# Swapping side chains in a nanobody against TusB

The target was the sulfurtransferase complex subunit TusB from a Poribacteria bacterium.

Target sequence: MKVLHIVRRPDDAYAMEMIAAQDSSHDLRVAFIQDGVFRPTAPTATRYVVEEDCVARGVEAAAESVTHEQLVDLIFDSDRVISW

Starting nanobody, numbered sequentially along its chain: QVQLQESGGGLVQAGGSLRLSCAASGSTIGDYLTGWYRQAPGKEREQVAGILPSGRTYYADSVKGRFTISRDNDTVYLQMNSLKPEDTAVYYCAAINLDFDREGTYDKYWGQGTQVTVSS

The structures and binding outcomes described here are computational predictions, and none was measured.

## The CDR3 and CDR2 loops

The first design made the swap Leu98→Ile in the binder's CDR3, and predicted binding was essentially unchanged. Leucine had rested against the target's Ile6 and Ile75, whereas isoleucine only grazed those residues and Val81. The two side chains are equally large and hydrophobic but branch at different points, a difference the site apparently tolerated. The starting nanobody remained the running best.

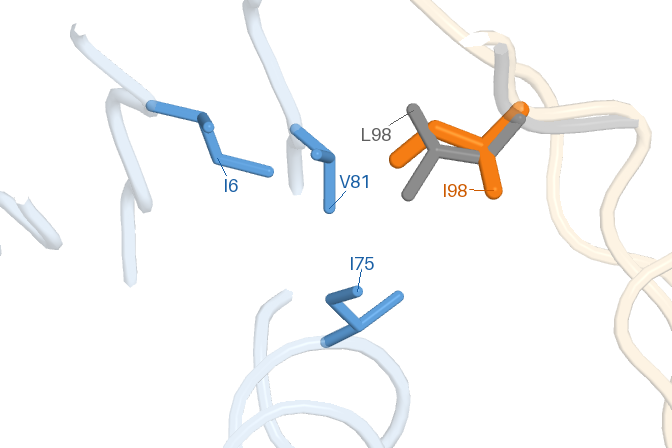
Leu98→Ile, with the old side chain in gray, the new one in orange, and the target's Ile6, Ile75 and Val81 in blue. Here and below, any dashes link polar atoms that lie close in one sampled model; a bond that most other predictions lack is treated as absent in the text.

The next design paired Leu52→Phe in CDR2 with Thr105→Glu in CDR3, and predicted affinity rose. Leu52 had hardly reached the target's Val72, but the larger phenylalanine settled against it. Thr105 had lain against the target's Arg80, and glutamate turned that contact into a salt bridge while also meeting Ile82. Elsewhere, the binder's Lys108 gained contact with the target's Ile75, while its Leu33, Ile96 and Leu98 each lost some packing. Either fuller hydrophobic contact or charge pairing could explain the gain, since the swaps were not separated. Both passed into the new running best.

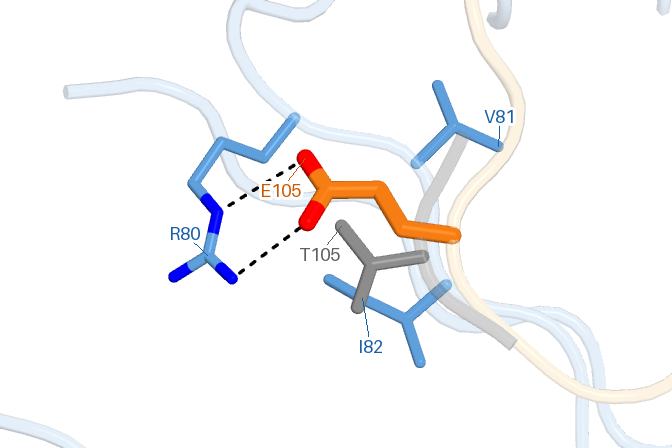
Thr105→Glu beside the target's Arg80, Val81 and Ile82.

Leu98→Ile was tried again on this new background, and predicted affinity held level. Both side chains lay against the target's Ile75, so the swap preserved the hydrophobic contact without adding to it. Leu98 stayed.

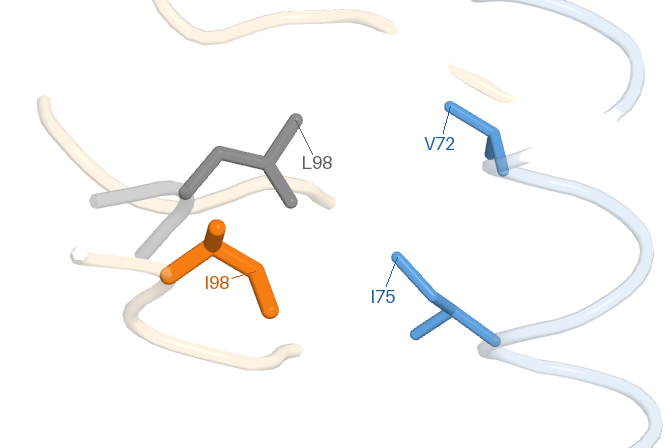
Leu98→Ile near the target's Val72 and Ile75.

## Around the target strand from Arg80 to Ser83

With Arg102→Gln in CDR3, predicted binding became far weaker. Arg102 had made a backbone hydrogen bond with the target's Ser83, and the glutamine design could not be placed reliably on the target. A backbone bond should not require arginine, so that contact does not explain the loss. The positive charge or the long side chain may have helped the loop keep its shape. Arginine was retained.

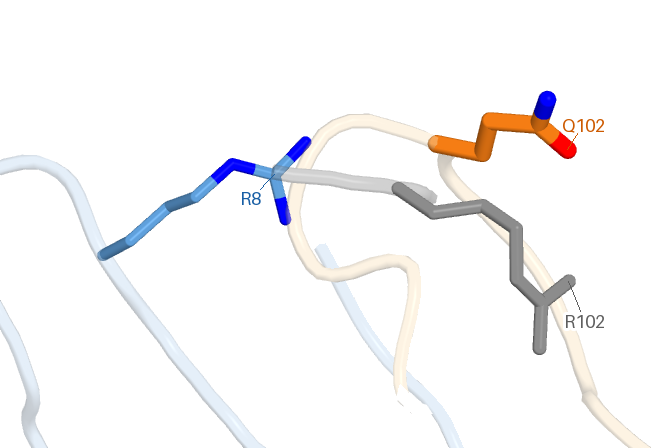
Arg102→Gln with the target's Arg8.

Farther along CDR3, Tyr109→Pro made predicted affinity fall steeply. The tyrosine had only brushed the target's Phe76, yet with proline there was no dependable model of the complex. So light a contact seems an unlikely cause. Proline restricts backbone angles and lacks an amide hydrogen, so it may have distorted the base of the loop. The swap was dropped.

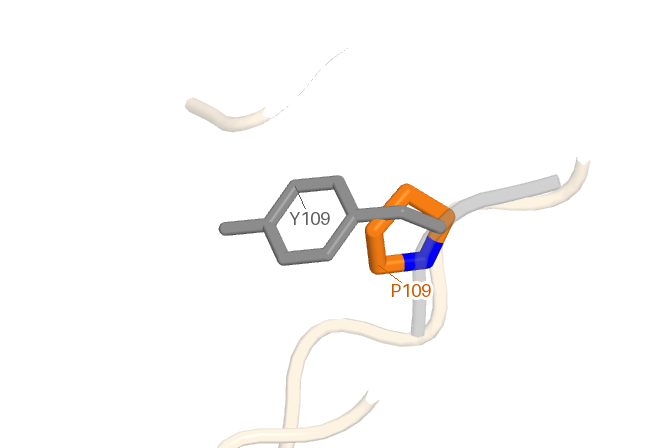
Tyr109→Pro in the binder, with no target residue close enough to be drawn.

The following design combined Glu103→Tyr and Tyr106→Pro, both in CDR3, and was predicted to bind much more weakly. In the running best, Glu103 formed salt bridges with the target's Arg8 and Arg9 and leaned on Trp84. The binder's Tyr106 touched the target's Val81 and shared a backbone-to-backbone hydrogen bond with it. The new design's position on the target was uncertain, so its contacts could not be read. Tyrosine cannot supply a negative charge, and proline is poorly suited to pairing with a strand, so either swap could have done the damage. Neither was kept.

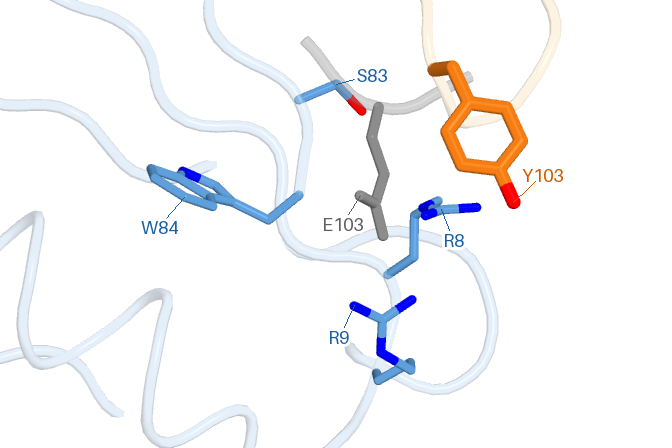
Glu103→Tyr laid onto the earlier design's pose, with the target's Arg8, Arg9, Ser83 and Trp84.

Tyr58→Ser in CDR2 came together with Tyr106→Ser in CDR3, and predicted binding weakened. Ser58 still touched the target's Glu69, as the tyrosine had. Ser106 preserved the backbone bond to the target's Val81 but no longer packed against it. The binder's Leu33 regained the target's Phe76, but several other contacts disappeared, including a salt bridge from the binder's Arg56 to Glu69. Trading large rings for small polar groups may have loosened the interface, though neither swap can be blamed alone. The running best kept both tyrosines.

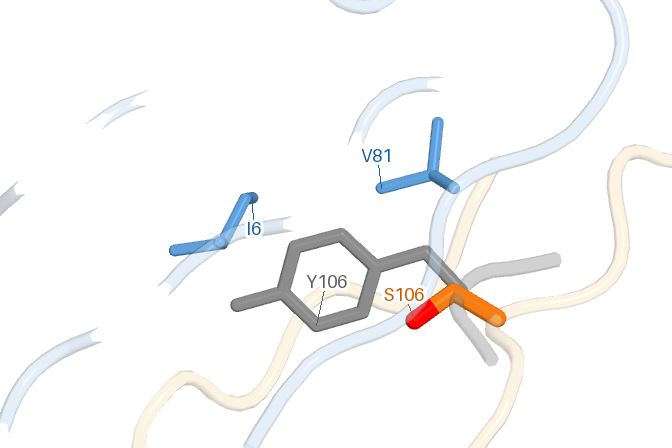
Tyr106→Ser beside the target's Ile6 and Val81.

## The helix end at Phe76

Lys108→Pro, near the end of CDR3, raised predicted affinity. Lysine had hydrogen-bonded to the backbone of the target's Ile75 and Ser78 and lain against Ile75 and Phe76. Proline kept only the contact with Phe76. Around it, the binder's Leu33, Tyr58 and Ile96 picked up contacts with the target's Phe76, Val72 and Ile75, respectively. Meanwhile, the binder's Glu105 lost its salt bridge to the target's Arg80, and the binder's Tyr106 lost its packing against Val81.

A closer hydrophobic fit along the helix seems to have outweighed these losses, perhaps because proline stiffened the loop in a suitable shape. The contrast with neighbouring position 109 shows how much proline's effect depends on its exact place. This design became the running best.

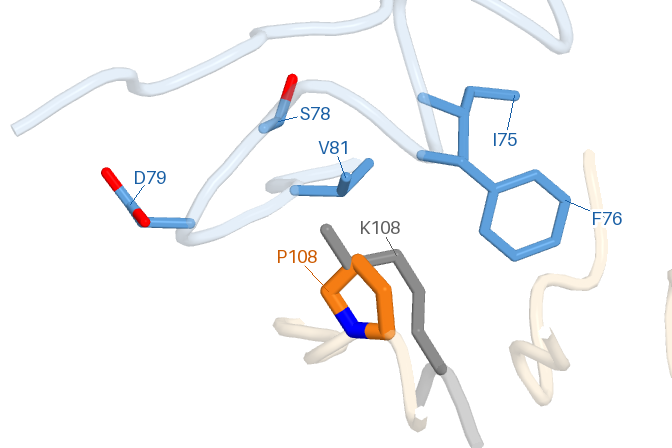
Lys108→Pro among the target's Ile75, Phe76, Ser78, Asp79 and Val81.

A design carrying Leu33→Ile in CDR1 and Arg102→Lys in CDR3 left predicted binding about where it was. Like leucine, Ile33 met the target's Val72 and Phe76, and Lys102 maintained the backbone hydrogen bond with the target's Ser83. Lysine was tolerated here where glutamine had not been, which supports, without proving, a role for positive charge at position 102. Neither swap was carried forward.

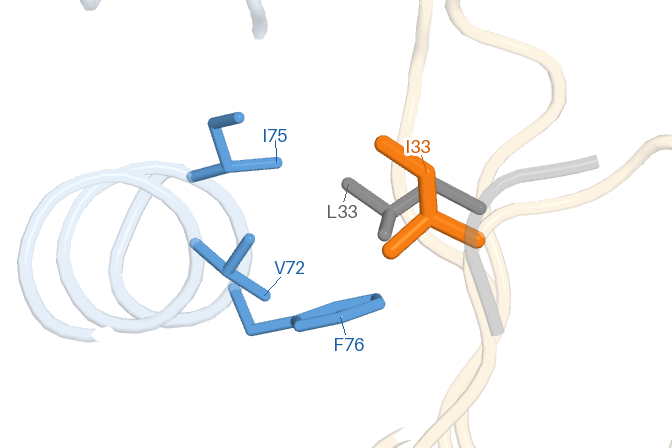
Leu33→Ile with the target's Val72, Ile75 and Phe76.

After Thr34→Val in CDR1, predicted binding was stronger. Neither residue made a lasting contact with the target, so the contacts offer no explanation. Valine has nearly the shape of threonine, with a methyl group in place of the hydroxyl, and it may have improved the nanobody's own packing next to Leu33. Val34 joined the running best.

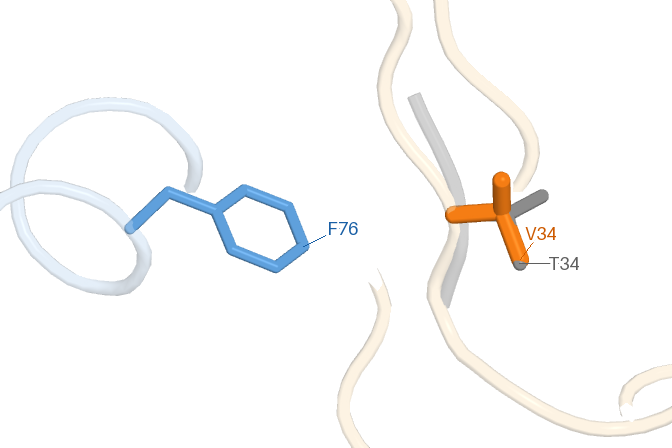
Thr34→Val with the target's Phe76.

## CDR3 from its base to its tip

Two CDR3 swaps, Ala94→Tyr and Asp101→Trp, together lowered predicted affinity sharply. The small Ala94 had sat against the target's Phe76, while Asp101 had made a backbone hydrogen bond with the target's Arg8 and a hydrogen bond with Gln34. No trustworthy arrangement of the complex emerged afterwards. Tyrosine may have crowded Phe76, or tryptophan may have disrupted the polar contacts at the tip. Both swaps were discarded.

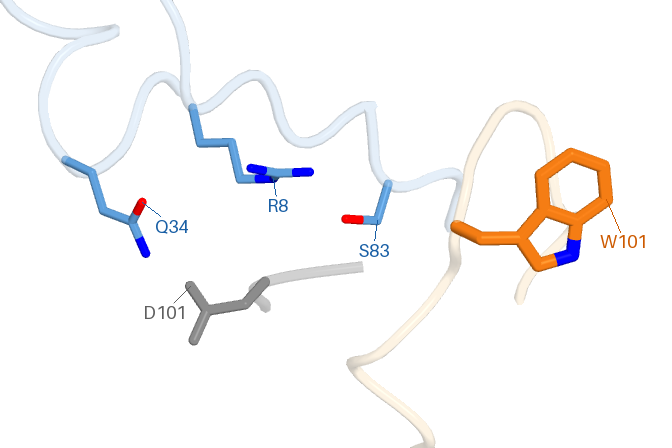
Asp101→Trp laid onto the earlier design's pose, with the target's Arg8, Gln34 and Ser83.

Ala94→Met was then paired with Glu105→Trp, and predicted binding was far weaker. Beforehand, the alanine touched the target's Phe76 and the glutamate touched its Ile82; afterwards, the binder could not be positioned with confidence. Both designs that enlarged position 94 fared badly, suggesting little spare room there. Each also introduced a tryptophan elsewhere, however, so the cause stayed open. The running best was unchanged.

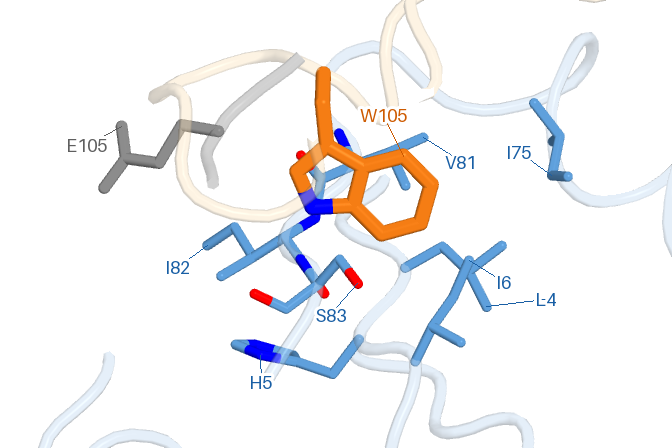
Glu105→Trp laid onto the earlier design's pose, with target residues including Ile6, Val81, Ile82 and Ser83.

Asp101→Asn on its own made no appreciable difference to predicted affinity. Asparagine reproduced both the backbone bond with the target's Arg8 and the hydrogen bond with Gln34. This suggests that the position was served by a compact polar group and did not need a negative charge. Asp101 remained in place.

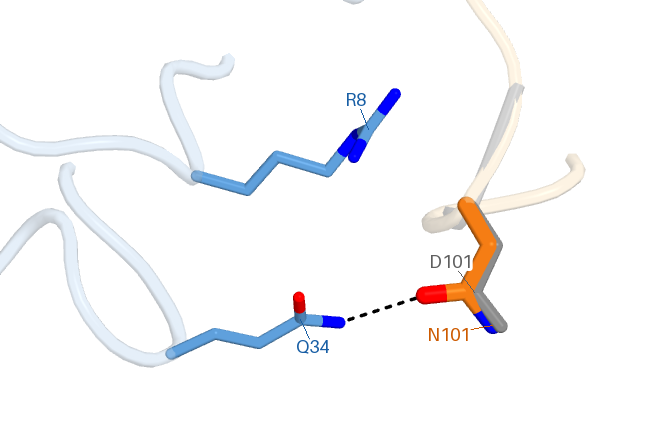
Asp101→Asn beside the target's Arg8 and Gln34.

## CDR2 and the helix from His68 to Val72

The swap Tyr58→Val strengthened predicted binding. Tyrosine had lain across the target's Glu69 and Val72, whereas valine met His68 and Glu69. The binder's Leu33 also lost touch with Val72, so the gain was not simply a matter of more contact. A compact, branched hydrophobic residue may have fitted this part of the helix better. The earlier serine at this position was small too, but it was polar and came with a second swap. The valine design became the running best.

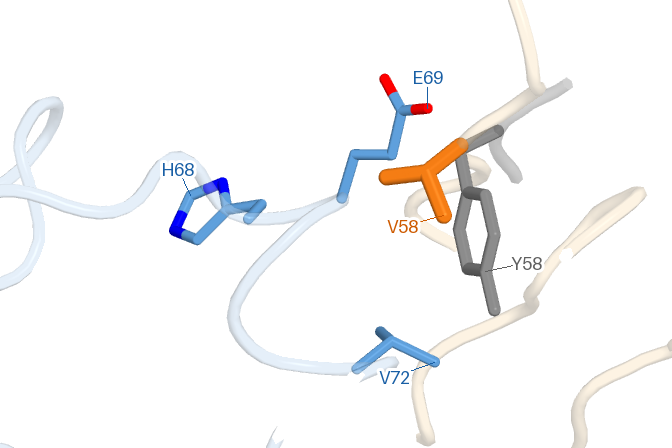
Tyr58→Val beside the target's His68, Glu69 and Val72.

Nearby, Phe52→Val caused predicted affinity to fall. The phenylalanine ring had covered the target's His68 and Val72, while valine only skimmed Val72. The binder's Leu33 also lost the target's Ile75, although the binder's Phe100 gained contact with Leu71. Like the original leucine, valine seemed too small to reach the helix fully from position 52. Phe52 was kept.

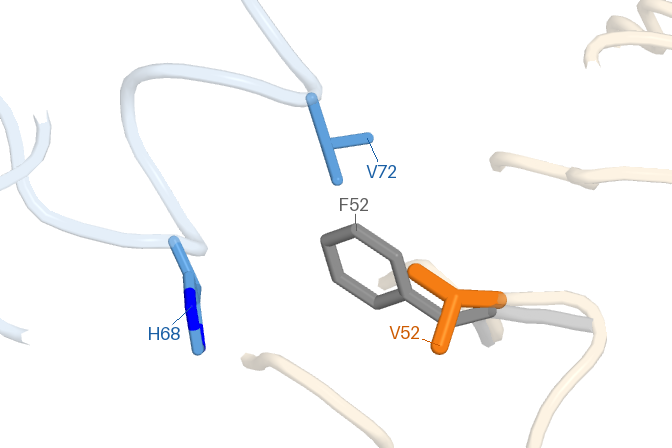
Phe52→Val with the target's His68 and Val72.

## The patch formed by Ile6, Ile75 and Val81

With Leu98→His in CDR3, predicted binding was much weaker. Leucine had nestled among the target's Ile6, Ile75 and Val81. Histidine gave up that packing for a hydrogen bond to the target's Ser83, and the binder's Phe100 gained contact with the target's Leu71. Since isoleucine had been tolerated here, the likely problem was a polar ring in a hydrophobic patch, a cost the new hydrogen bond did not repay. Leu98 was retained.

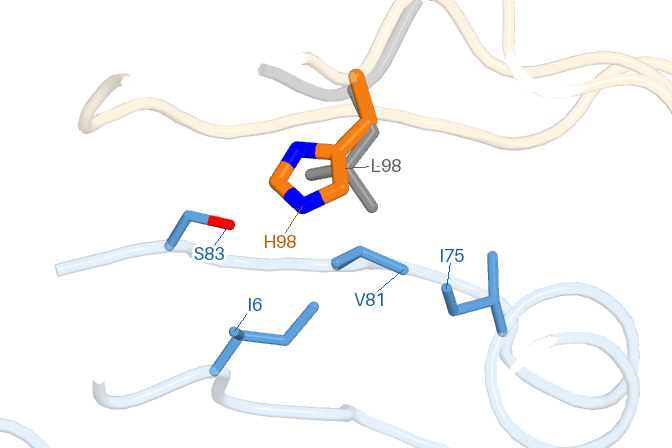
Leu98→His among the target's Ile6, Ile75, Val81 and Ser83.

## The whole interface

The best design overall carried Thr34→Val, Leu52→Phe, Tyr58→Val, Thr105→Glu and Lys108→Pro. Its predicted binding was far stronger than that of the starting nanobody, and its interface was modelled with confidence.

Final sequence: QVQLQESGGGLVQAGGSLRLSCAASGSTIGDYLVGWYRQAPGKEREQVAGIFPSGRTVYADSVKGRFTISRDNDTVYLQMNSLKPEDTAVYYCAAINLDFDREGEYDPYWGQGTQVTVSS

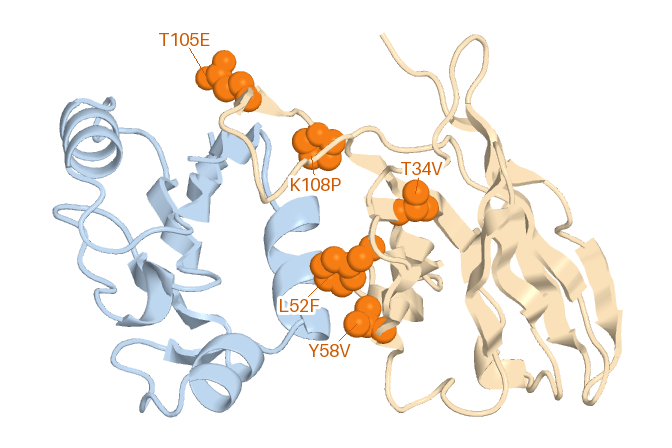
The whole final complex, with the target in pale blue, the binder in pale orange, and the side chains that differ from the start as orange spheres.

The predictions favor a binder that covers the target's helix and adjoining strands with well-fitted hydrophobic side chains. The binder's Leu33, Tyr37, Ala94, Ile96, Pro108 and Trp110 surrounded the target's Phe76, while the binder's Leu98 and Phe100 covered Ile6 and Ile75. The preferred choices were an aliphatic residue at 98, an aromatic ring at 52, valine at 58 and proline at 108, with valine at 34 helping without steady contact.

They also favor keeping CDR3 paired with the target strand, through backbone bonds from the binder's Gly104 and Tyr106 to the target's Ser83 and Val81. A small polar residue suited position 101, and a long, positively charged one appeared to suit 102. In the final complex, the binder's Glu105 rested against the target's Ile82, and the binder's Asp107 supplied the salt bridge to Arg80.

The predictions argue against histidine at 98, glutamine at 102, proline at 109 and a small side chain at 52. With less certainty, because these swaps came in pairs, they also discourage bulk at 94, tryptophan at 101 or 105, tyrosine at 103, and proline or serine at 106.